# Reading a Nanobody Interface, One Substitution at a Time

The target is a LexA repressor DNA-binding domain-containing protein from Chloroflexota.

Target sequence: MSDDNPKNRDRVFEFIVEYKREHDGTAPSIKEIAQSCFLSKSTVKHHLFMLEREKRIRVVGRRAIEVIGGSWDMPDDEG

Starting nanobody: QVQLVESGGGLVQPGGSLRLSCAASGFTLSRRYASWVRQAPGEGFEWVSSIFISGKTFDGDSAKGRFTTSRDDAKNTLYLQMSNLQPEDTGVYYCATFNPSGPEDDKESWGQGTQVTVSS

This is the structural model for those sequences.
């Protein structure tokens, strides 16, 4: 199925990376991922699950996703 | 006022090429996520390609090696270069932008579309 395509998972991952870079480390919501990646919310949830299983991300909250192995500086929030 | 205007569609023979343009006004295109989406007669929308703020591009299966998406920041314009067009590529092509951190009424913007017809 095209929704389960690894290229879609990479697009979701890269969106998370870019969104966090543009928003001081804040992660995008599922709705924002779905709109920006042109995927259904259920497909987005599937890819987030797979990204976490692949140890590329860790979901810690609604707008809190850590990118594993990435060095995400949050320069405005060092205190 | 936010506006997207697609152009460059037309009638081509199979194997032909077209370059679609999407001129943006009222906002900076390079600050948004942008996609090309198409709709064949009587069908739903099909994602064609995307370009992210960084300039990274992602292509759908239907575009596979035939279409190239680009953005000209100086002209505030998104492009889709289509080659080796086939009848199944016929449809209305839309550009759409997504600004997930924008106000609710400005998070998503679509153009009115440009018709591409591939027929012998």
């Amino acid at each position: 199925m095209s929704d389960d395509n690894p290229k879609n998972r990479d697009r979701v991952f890269e969106f998370i990376v870019e969104y966090k870079r543009e928003h001081d480390g804040t992660a995008p919501s599922i709705k924002e991922i779905a709109q920006s990646c042109f995927l259904s919310k259920s497909t987005v949830k599937h890819h987030l699950f797979m990204l976490e299983r692949e140890k590329r991300i860790r979901v810690v909250g609604r707008r809190a996703i850590e990118v594993i192995g990435g060095s995400w500086d949050m320069p405005d929030d060092e205190g | 006022q936010v506006q997207l205007v697609e152009s460059g569609g037309g009638l081509v023979q199979p194997g032909g090429s077209l370059r679609l343009s999407c001129a943006a006004s009222g906002f900076t295109l390079s600050r948004r996520y942008a996609s090309w989406v198409r709709q064949a007669p009587g069908e739903g929308f099909e994602w064609v390609s995307s370009i992210f703020i960084s300039g990274k591009t992602f292509d759908g299966d239907s575009a596979k090696g035939r279409f190239t998406t680009s953005r000209d920041d100086a002209k505030n314009t998104l492009y889709l270069q289509m080659s080796n067009l086939q009848p199944e590529d016929t449809g209305v092509y839309y550009c759409a932008t997504f600004n997930p951190s924008g106000p609710e009424d400005d998070k998503e913007s679509w153009g009115q579309g440009t018709q591409v017809t591939v027929s012998s």

Every structure and every effect on affinity described here was computed from modelled interfaces, not measured in an experiment. Residues are numbered sequentially along each chain.

## D59T

Q: D59 sits in CDR2 of the starting design. What happens when this acidic residue becomes a small, neutral threonine?

A: D59T is expected to leave affinity about unchanged, so the starting design stays the running best. D59 makes a backbone hydrogen bond to target K7, and T59 has no steady contact with the target. Small packing changes elsewhere go both ways. The side chain at 59 probably matters little, since the contact lost came from the backbone.

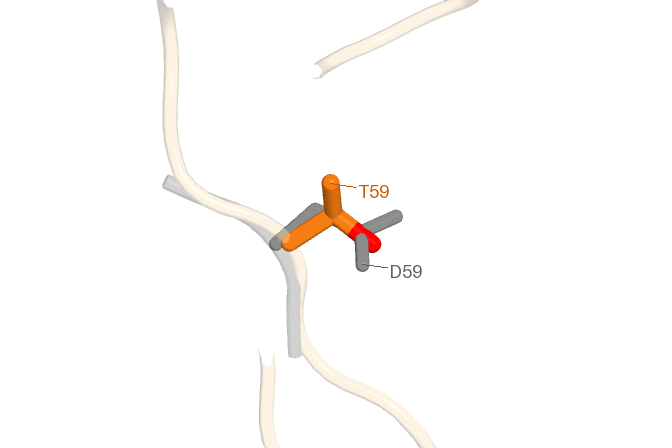
Close-up of D59T, old side chain gray and new one orange, with no target residue (blue) close enough to be drawn. Each close-up shows one of several predicted models, with close polar atoms joined by dashes; some don't hold up in repeat predictions, and the text doesn't count them.

## F58L/F98L

Q: This candidate trims two aromatic residues to leucine, F58 in CDR2 and F98 in CDR3. Can a smaller greasy side chain stand in at both?

A: The pair is expected to reduce affinity greatly, and the starting design remains the running best. There, F58 packs against target R11 and E14, while F98 covers target Q35 and S36. The candidate's modelled pose is too uncertain to read new contacts from. Leucine is hydrophobic but lacks the flat ring, which may be part of the problem. The two substitutions can't be separated.

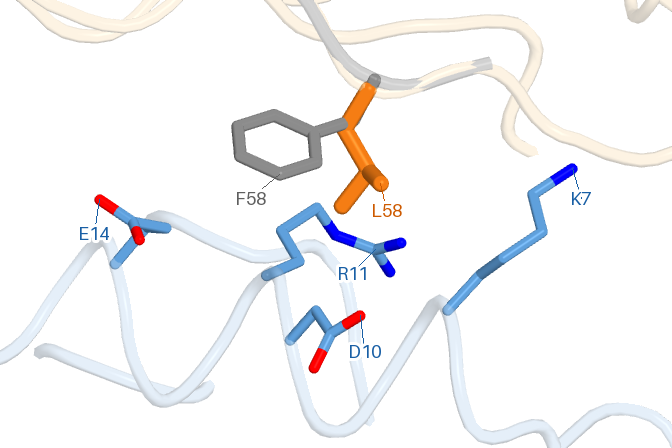
Close-up of F58L laid onto the earlier design's pose, with target K7, D10, R11 and E14.

## I53L/F98T

Q: Now I53 in CDR2 becomes its isomer leucine, and F98 in CDR3 becomes threonine, which is smaller and polar. How does the pair fare?

A: It is expected to enhance affinity by a large margin, and it becomes the running best. L53 keeps the backbone hydrogen bond to target E18 and adds packing on E18 and E22. T98 still touches target Q35 and S36, and gains a hydrogen bond to S36. That bond is plausible because threonine has a hydroxyl and phenylalanine has none. The gain comes despite a lost salt bridge between binder E104 and target K31, and it belongs to the pair, not to either substitution alone.

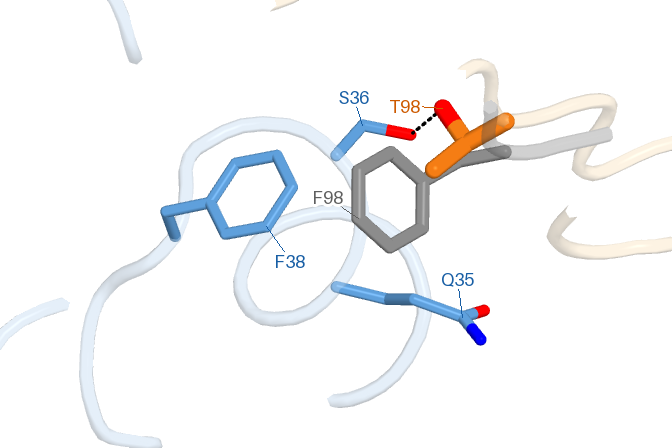
Close-up of F98T, with target Q35, S36 and F38.

## F52R/P100L

Q: F52 in CDR2 becomes a positively charged arginine, and P100 in CDR3 becomes leucine. Does the target's acidic surface reward the new charge?

A: Not in the prediction: the candidate is expected to reduce affinity, and I53L/F98T stays the running best. F52 packs on target R11, E14, F15 and E18. R52 forms a salt bridge with target E22 but keeps packing only on F15. P100 leaves F15, Y19 and E32, and L100 meets K31 and Q35 instead. One new salt bridge may not repay the lost hydrophobic packing, but the whole pose shifts, so the blame can't be divided.

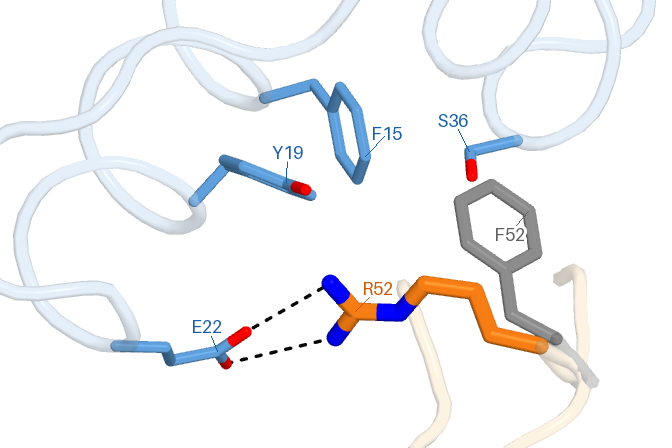
Close-up of F52R, the old binder laid onto the new pose, with target F15, Y19, E22 and S36.

## S54Y

Q: S54, also in CDR2, is small and polar. What does a tyrosine do in its place?

A: S54Y is expected to enhance affinity, and it is carried forward as the running best. S54 hydrogen-bonds to target E18 through both its backbone and its side chain. Y54 gives up those bonds, packs on E18 and R21, and hydrogen-bonds to E22. Tyrosine offers a broad ring and a hydroxyl together, which likely lets it cover more surface while still satisfying a charged neighbour. As the only substitution here, it earns the credit.

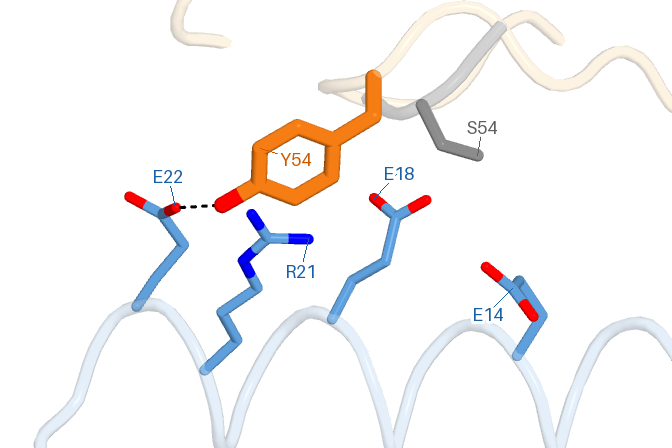
Close-up of S54Y, with target E14, E18, R21 and E22.

## E108R

Q: E108 lies late in CDR3. What if its negative charge is swapped for a positive one?

A: Affinity is expected to stay about level, so the running best doesn't change. E108 hydrogen-bonds to target Q35. R108 bonds to the backbone of Q35 instead and also packs on F38, while T98 loses its hydrogen bond to S36. These gains and losses may roughly cancel. Q35 is uncharged, so reversing the charge need not cost much.

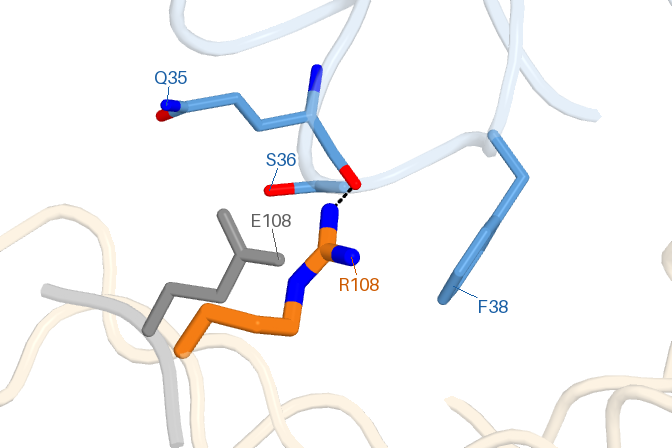
Close-up of E108R, with target Q35, S36 and F38.

## L53I/F58Y

Q: Here L53 returns to isoleucine while F58 gains a hydroxyl as tyrosine. Both are modest changes in CDR2; do they matter?

A: Together they are expected to reduce affinity, and the design with S54Y is kept. I53 retains the backbone hydrogen bond to target E18 but loses L53's packing on E22. Y58 still packs on R11 and E14 but no longer on D10, and its hydroxyl finds no hydrogen bond. Lost packing is a plausible cause, though the pair doesn't show which position costs more.

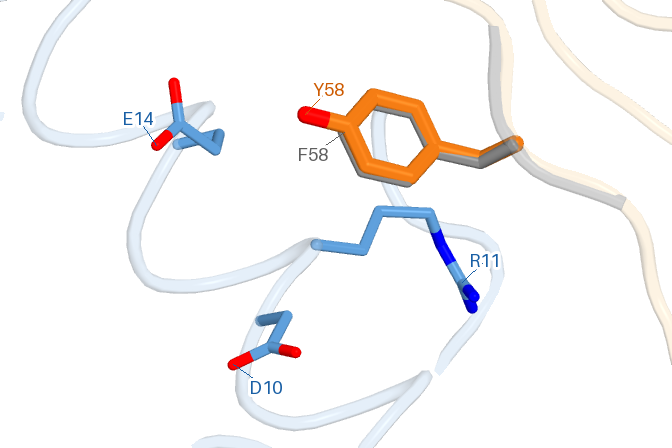
Close-up of F58Y, with target D10, R11 and E14.

## Y33F/T98Y

Q: Y33 in CDR1 loses its hydroxyl, while T98 in CDR3 grows into a tyrosine. Is that a good exchange?

A: This candidate is expected to enhance affinity and becomes the running best. Y33 packs on target F15; F33 packs on F15 and E18. T98 touches Q35 and S36, with a hydrogen bond to S36. Y98 keeps the packing on both, extends it to F15 and E32, and hydrogen-bonds to E32 instead. Tyrosine's larger surface and its hydroxyl suit this mix of greasy and polar neighbours, which may explain part of the gain. The two substitutions came together, so they share it.

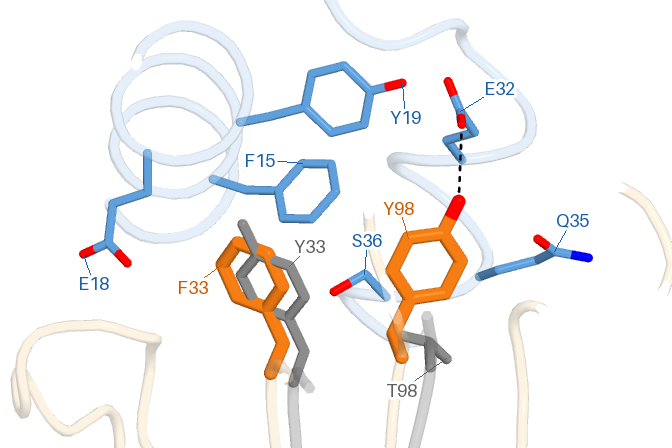
Close-up of T98Y and Y33F, with target F15, E18, Y19, E32, Q35 and S36.

## F58Q/Y98W

Q: F58 becomes a polar glutamine, and Y98 a still larger aromatic, tryptophan. Will the interface tolerate both?

A: The prediction is a large reduction in affinity, so Y33F/T98Y stays in place. F58 packs on target D10, R11 and E14; Y98 packs on F15, E32, Q35 and S36 and hydrogen-bonds to E32. No trustworthy arrangement emerges for the new side chains. Glutamine is a poor hydrophobic substitute for phenylalanine, which may contribute, but the effect of Y98W alone remains unknown.

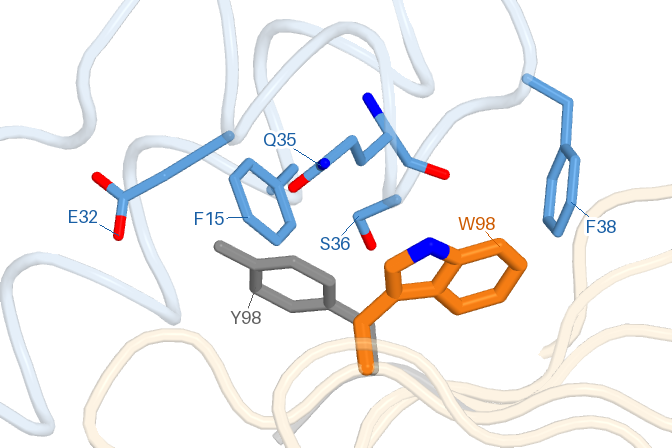
Close-up of Y98W laid onto the earlier design's pose, with target F15, E32, Q35, S36 and F38.

## Y54N/K107R

Q: Y54 becomes a short, polar asparagine, and K107 in CDR3 becomes arginine, keeping its positive charge. What follows?

A: Affinity is expected to fall sharply, and the running best stands. Y54 packs on target E18 and R21 and hydrogen-bonds to E22. N54 hydrogen-bonds to E14 and E18 but packs only on E18. R107 preserves the salt bridge with E32 and adds a hydrogen bond to Y19. Elsewhere, K56 loses its salt bridge with E14, and Y98 its hydrogen bond to E32. The lost aromatic surface at 54 is a reasonable suspect, not a proven one.

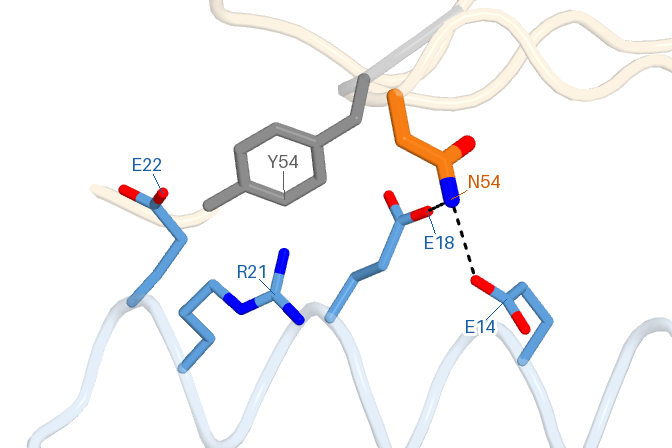
Close-up of Y54N, with target E14, E18, R21 and E22.

## Y54F/P100Y

Q: Y54F removes only a hydroxyl, while P100Y puts a bulky ring into CDR3. How does the combination rank?

A: Far below the running best, which is retained: affinity is expected to drop heavily. Y54 uses a hydrogen bond to target E22 alongside its packing on E18 and R21, and phenylalanine's side chain cannot make such a bond. P100 packs on Y19 and has a backbone hydrogen bond to H23. The candidate's pose is not reliable enough to show what replaces these contacts, or which substitution does more harm.

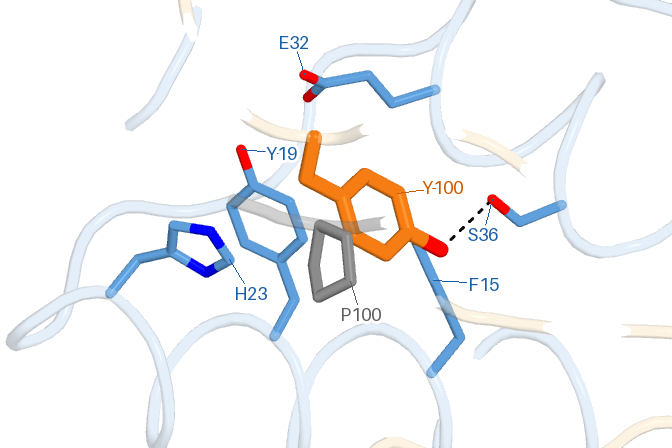
Close-up of P100Y, with target F15, Y19, H23, E32 and S36.

## A96S

Q: A96 starts CDR3 at the edge of the interface. Does a small added hydroxyl change anything?

A: Affinity is expected to hold about steady, and the running best is unchanged. Both A96 and S96 make only marginal contact with target F38. With so little contact before or after, a near-neutral result is unsurprising.

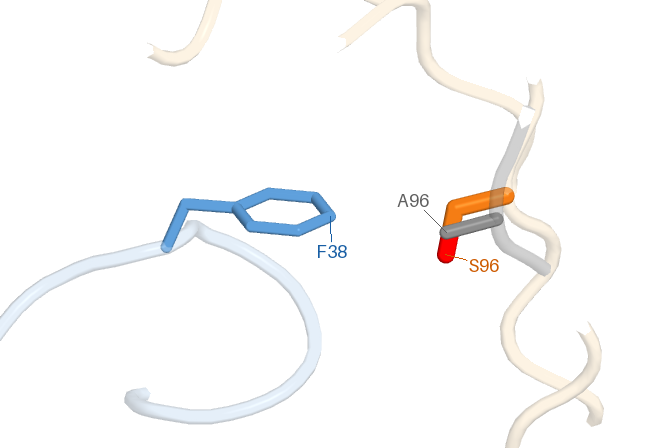
Close-up of A96S, with target F38.

## F52N/L53I

Q: Two neighbours in CDR2 change: F52 to polar asparagine, and L53 to isoleucine. Can the loop absorb this?

A: The candidate is expected to reduce affinity severely, so it is not carried forward. F52 packs on target R11, E14, F15 and E18, and L53 packs on E18 and E22 beside its backbone hydrogen bond to E18. The new contacts can't be read with confidence. Replacing a large hydrophobic ring with a small amide probably hurts, but L53I may contribute too.

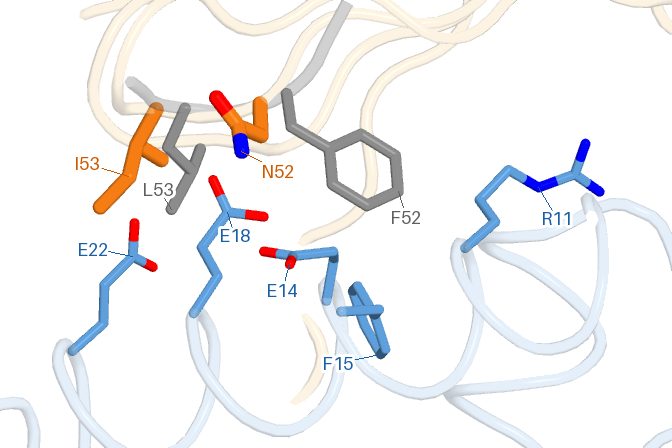
Close-up of F52N and L53I, with target R11, E14, F15, E18 and E22.

## F52W/A96M

Q: What if both positions get bigger, with F52 becoming tryptophan and A96 methionine?

A: A large loss of affinity is expected, and the running best remains. F52 already touches target R11, E14, F15 and E18, whereas A96 only grazes F38. The model gives no dependable placement for W52 or M96, so the contacts don't explain the result. Crowding is possible, as both side chains grow, but neither is tested alone.

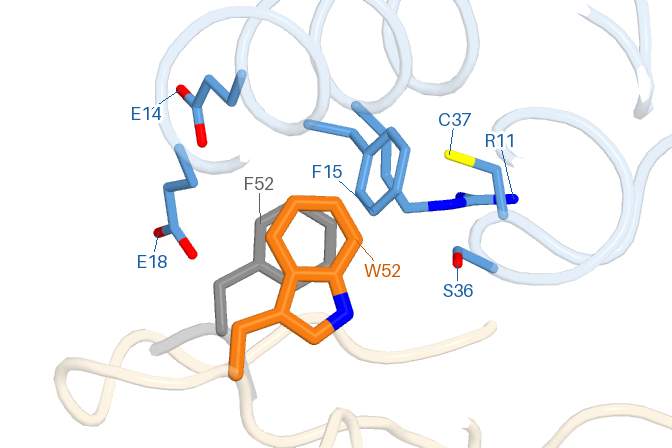
Close-up of F52W, with target R11, E14, F15, E18, S36 and C37.

## Y54W

Q: Tryptophan is aromatic and larger than tyrosine. Is it an upgrade at position 54?

A: No: Y54W alone is expected to reduce affinity, and Y54 is kept. W54 still packs on target E18 and R21, but the hydrogen bond to E22 is gone. Since the packing partners are the same, that missing bond is the likeliest reason.

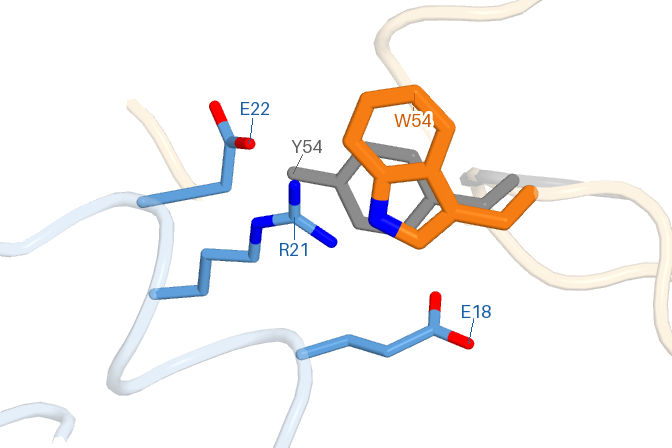
Close-up of Y54W, with target E18, R21 and E22.

## L53N

Q: Asparagine is close to leucine in size but polar. Is size enough at position 53?

A: Apparently not: L53N alone is expected to reduce affinity drastically, and the running best keeps L53. That leucine packs on target E18 and E22 and makes a backbone hydrogen bond to E18. No confident picture of N53's contacts is available, but losing a hydrophobic side chain is the probable cause.

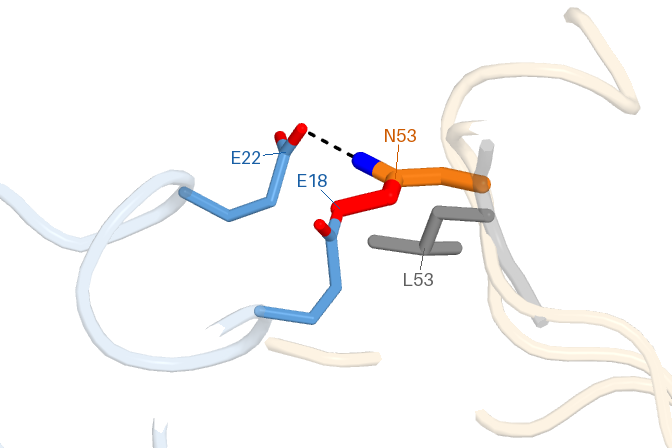
Close-up of L53N, with target E18 and E22.

## The overall best

The best design is the one carrying Y33F, I53L, S54Y and F98Y relative to the start, and its affinity is predicted to be far better than the starting design's.

Final nanobody: QVQLVESGGGLVQPGGSLRLSCAASGFTLSRRFASWVRQAPGEGFEWVSSIFLYGKTFDGDSAKGRFTTSRDDAKNTLYLQMSNLQPEDTGVYYCATYNPSGPEDDKESWGQGTQVTVSS

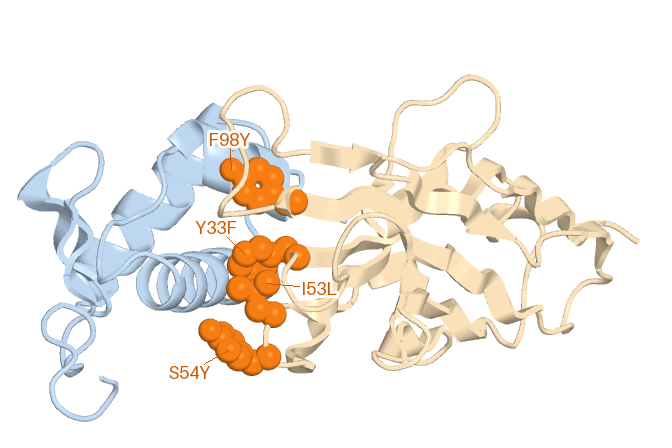
The whole final complex, target pale blue and binder pale orange, with the side chains that differ from the start as orange spheres.

## What this target wants from a binder

The predictions favor a CDR2 that lays hydrophobic and aromatic side chains across target R11, E14, F15, E18 and E22. Position 54 has the clearest lesson: tyrosine, which pairs packing with a hydrogen bond to E22, outranks both serine and tryptophan when tested alone. Position 53 favors leucine; asparagine alone is heavily penalized, while isoleucine looks weaker only in combinations.

Phenylalanine is the safest choice at 52 and 58. Every replacement tried there ranked lower, though always beside another substitution. In CDR3, position 98 seems to suit tyrosine, which meets F15, E32, Q35 and S36, and proline at 100 is best left alone; here too the evidence comes from pairs. F33 arrived with Y98, so its own share is unknown.

Positions 59, 96 and 108 tolerated the single changes tried, which leaves them freer for other design needs. What the predictions advise against is giving up hydrophobic packing in CDR2 for polarity or charge, or assuming that a bigger aromatic is a better one.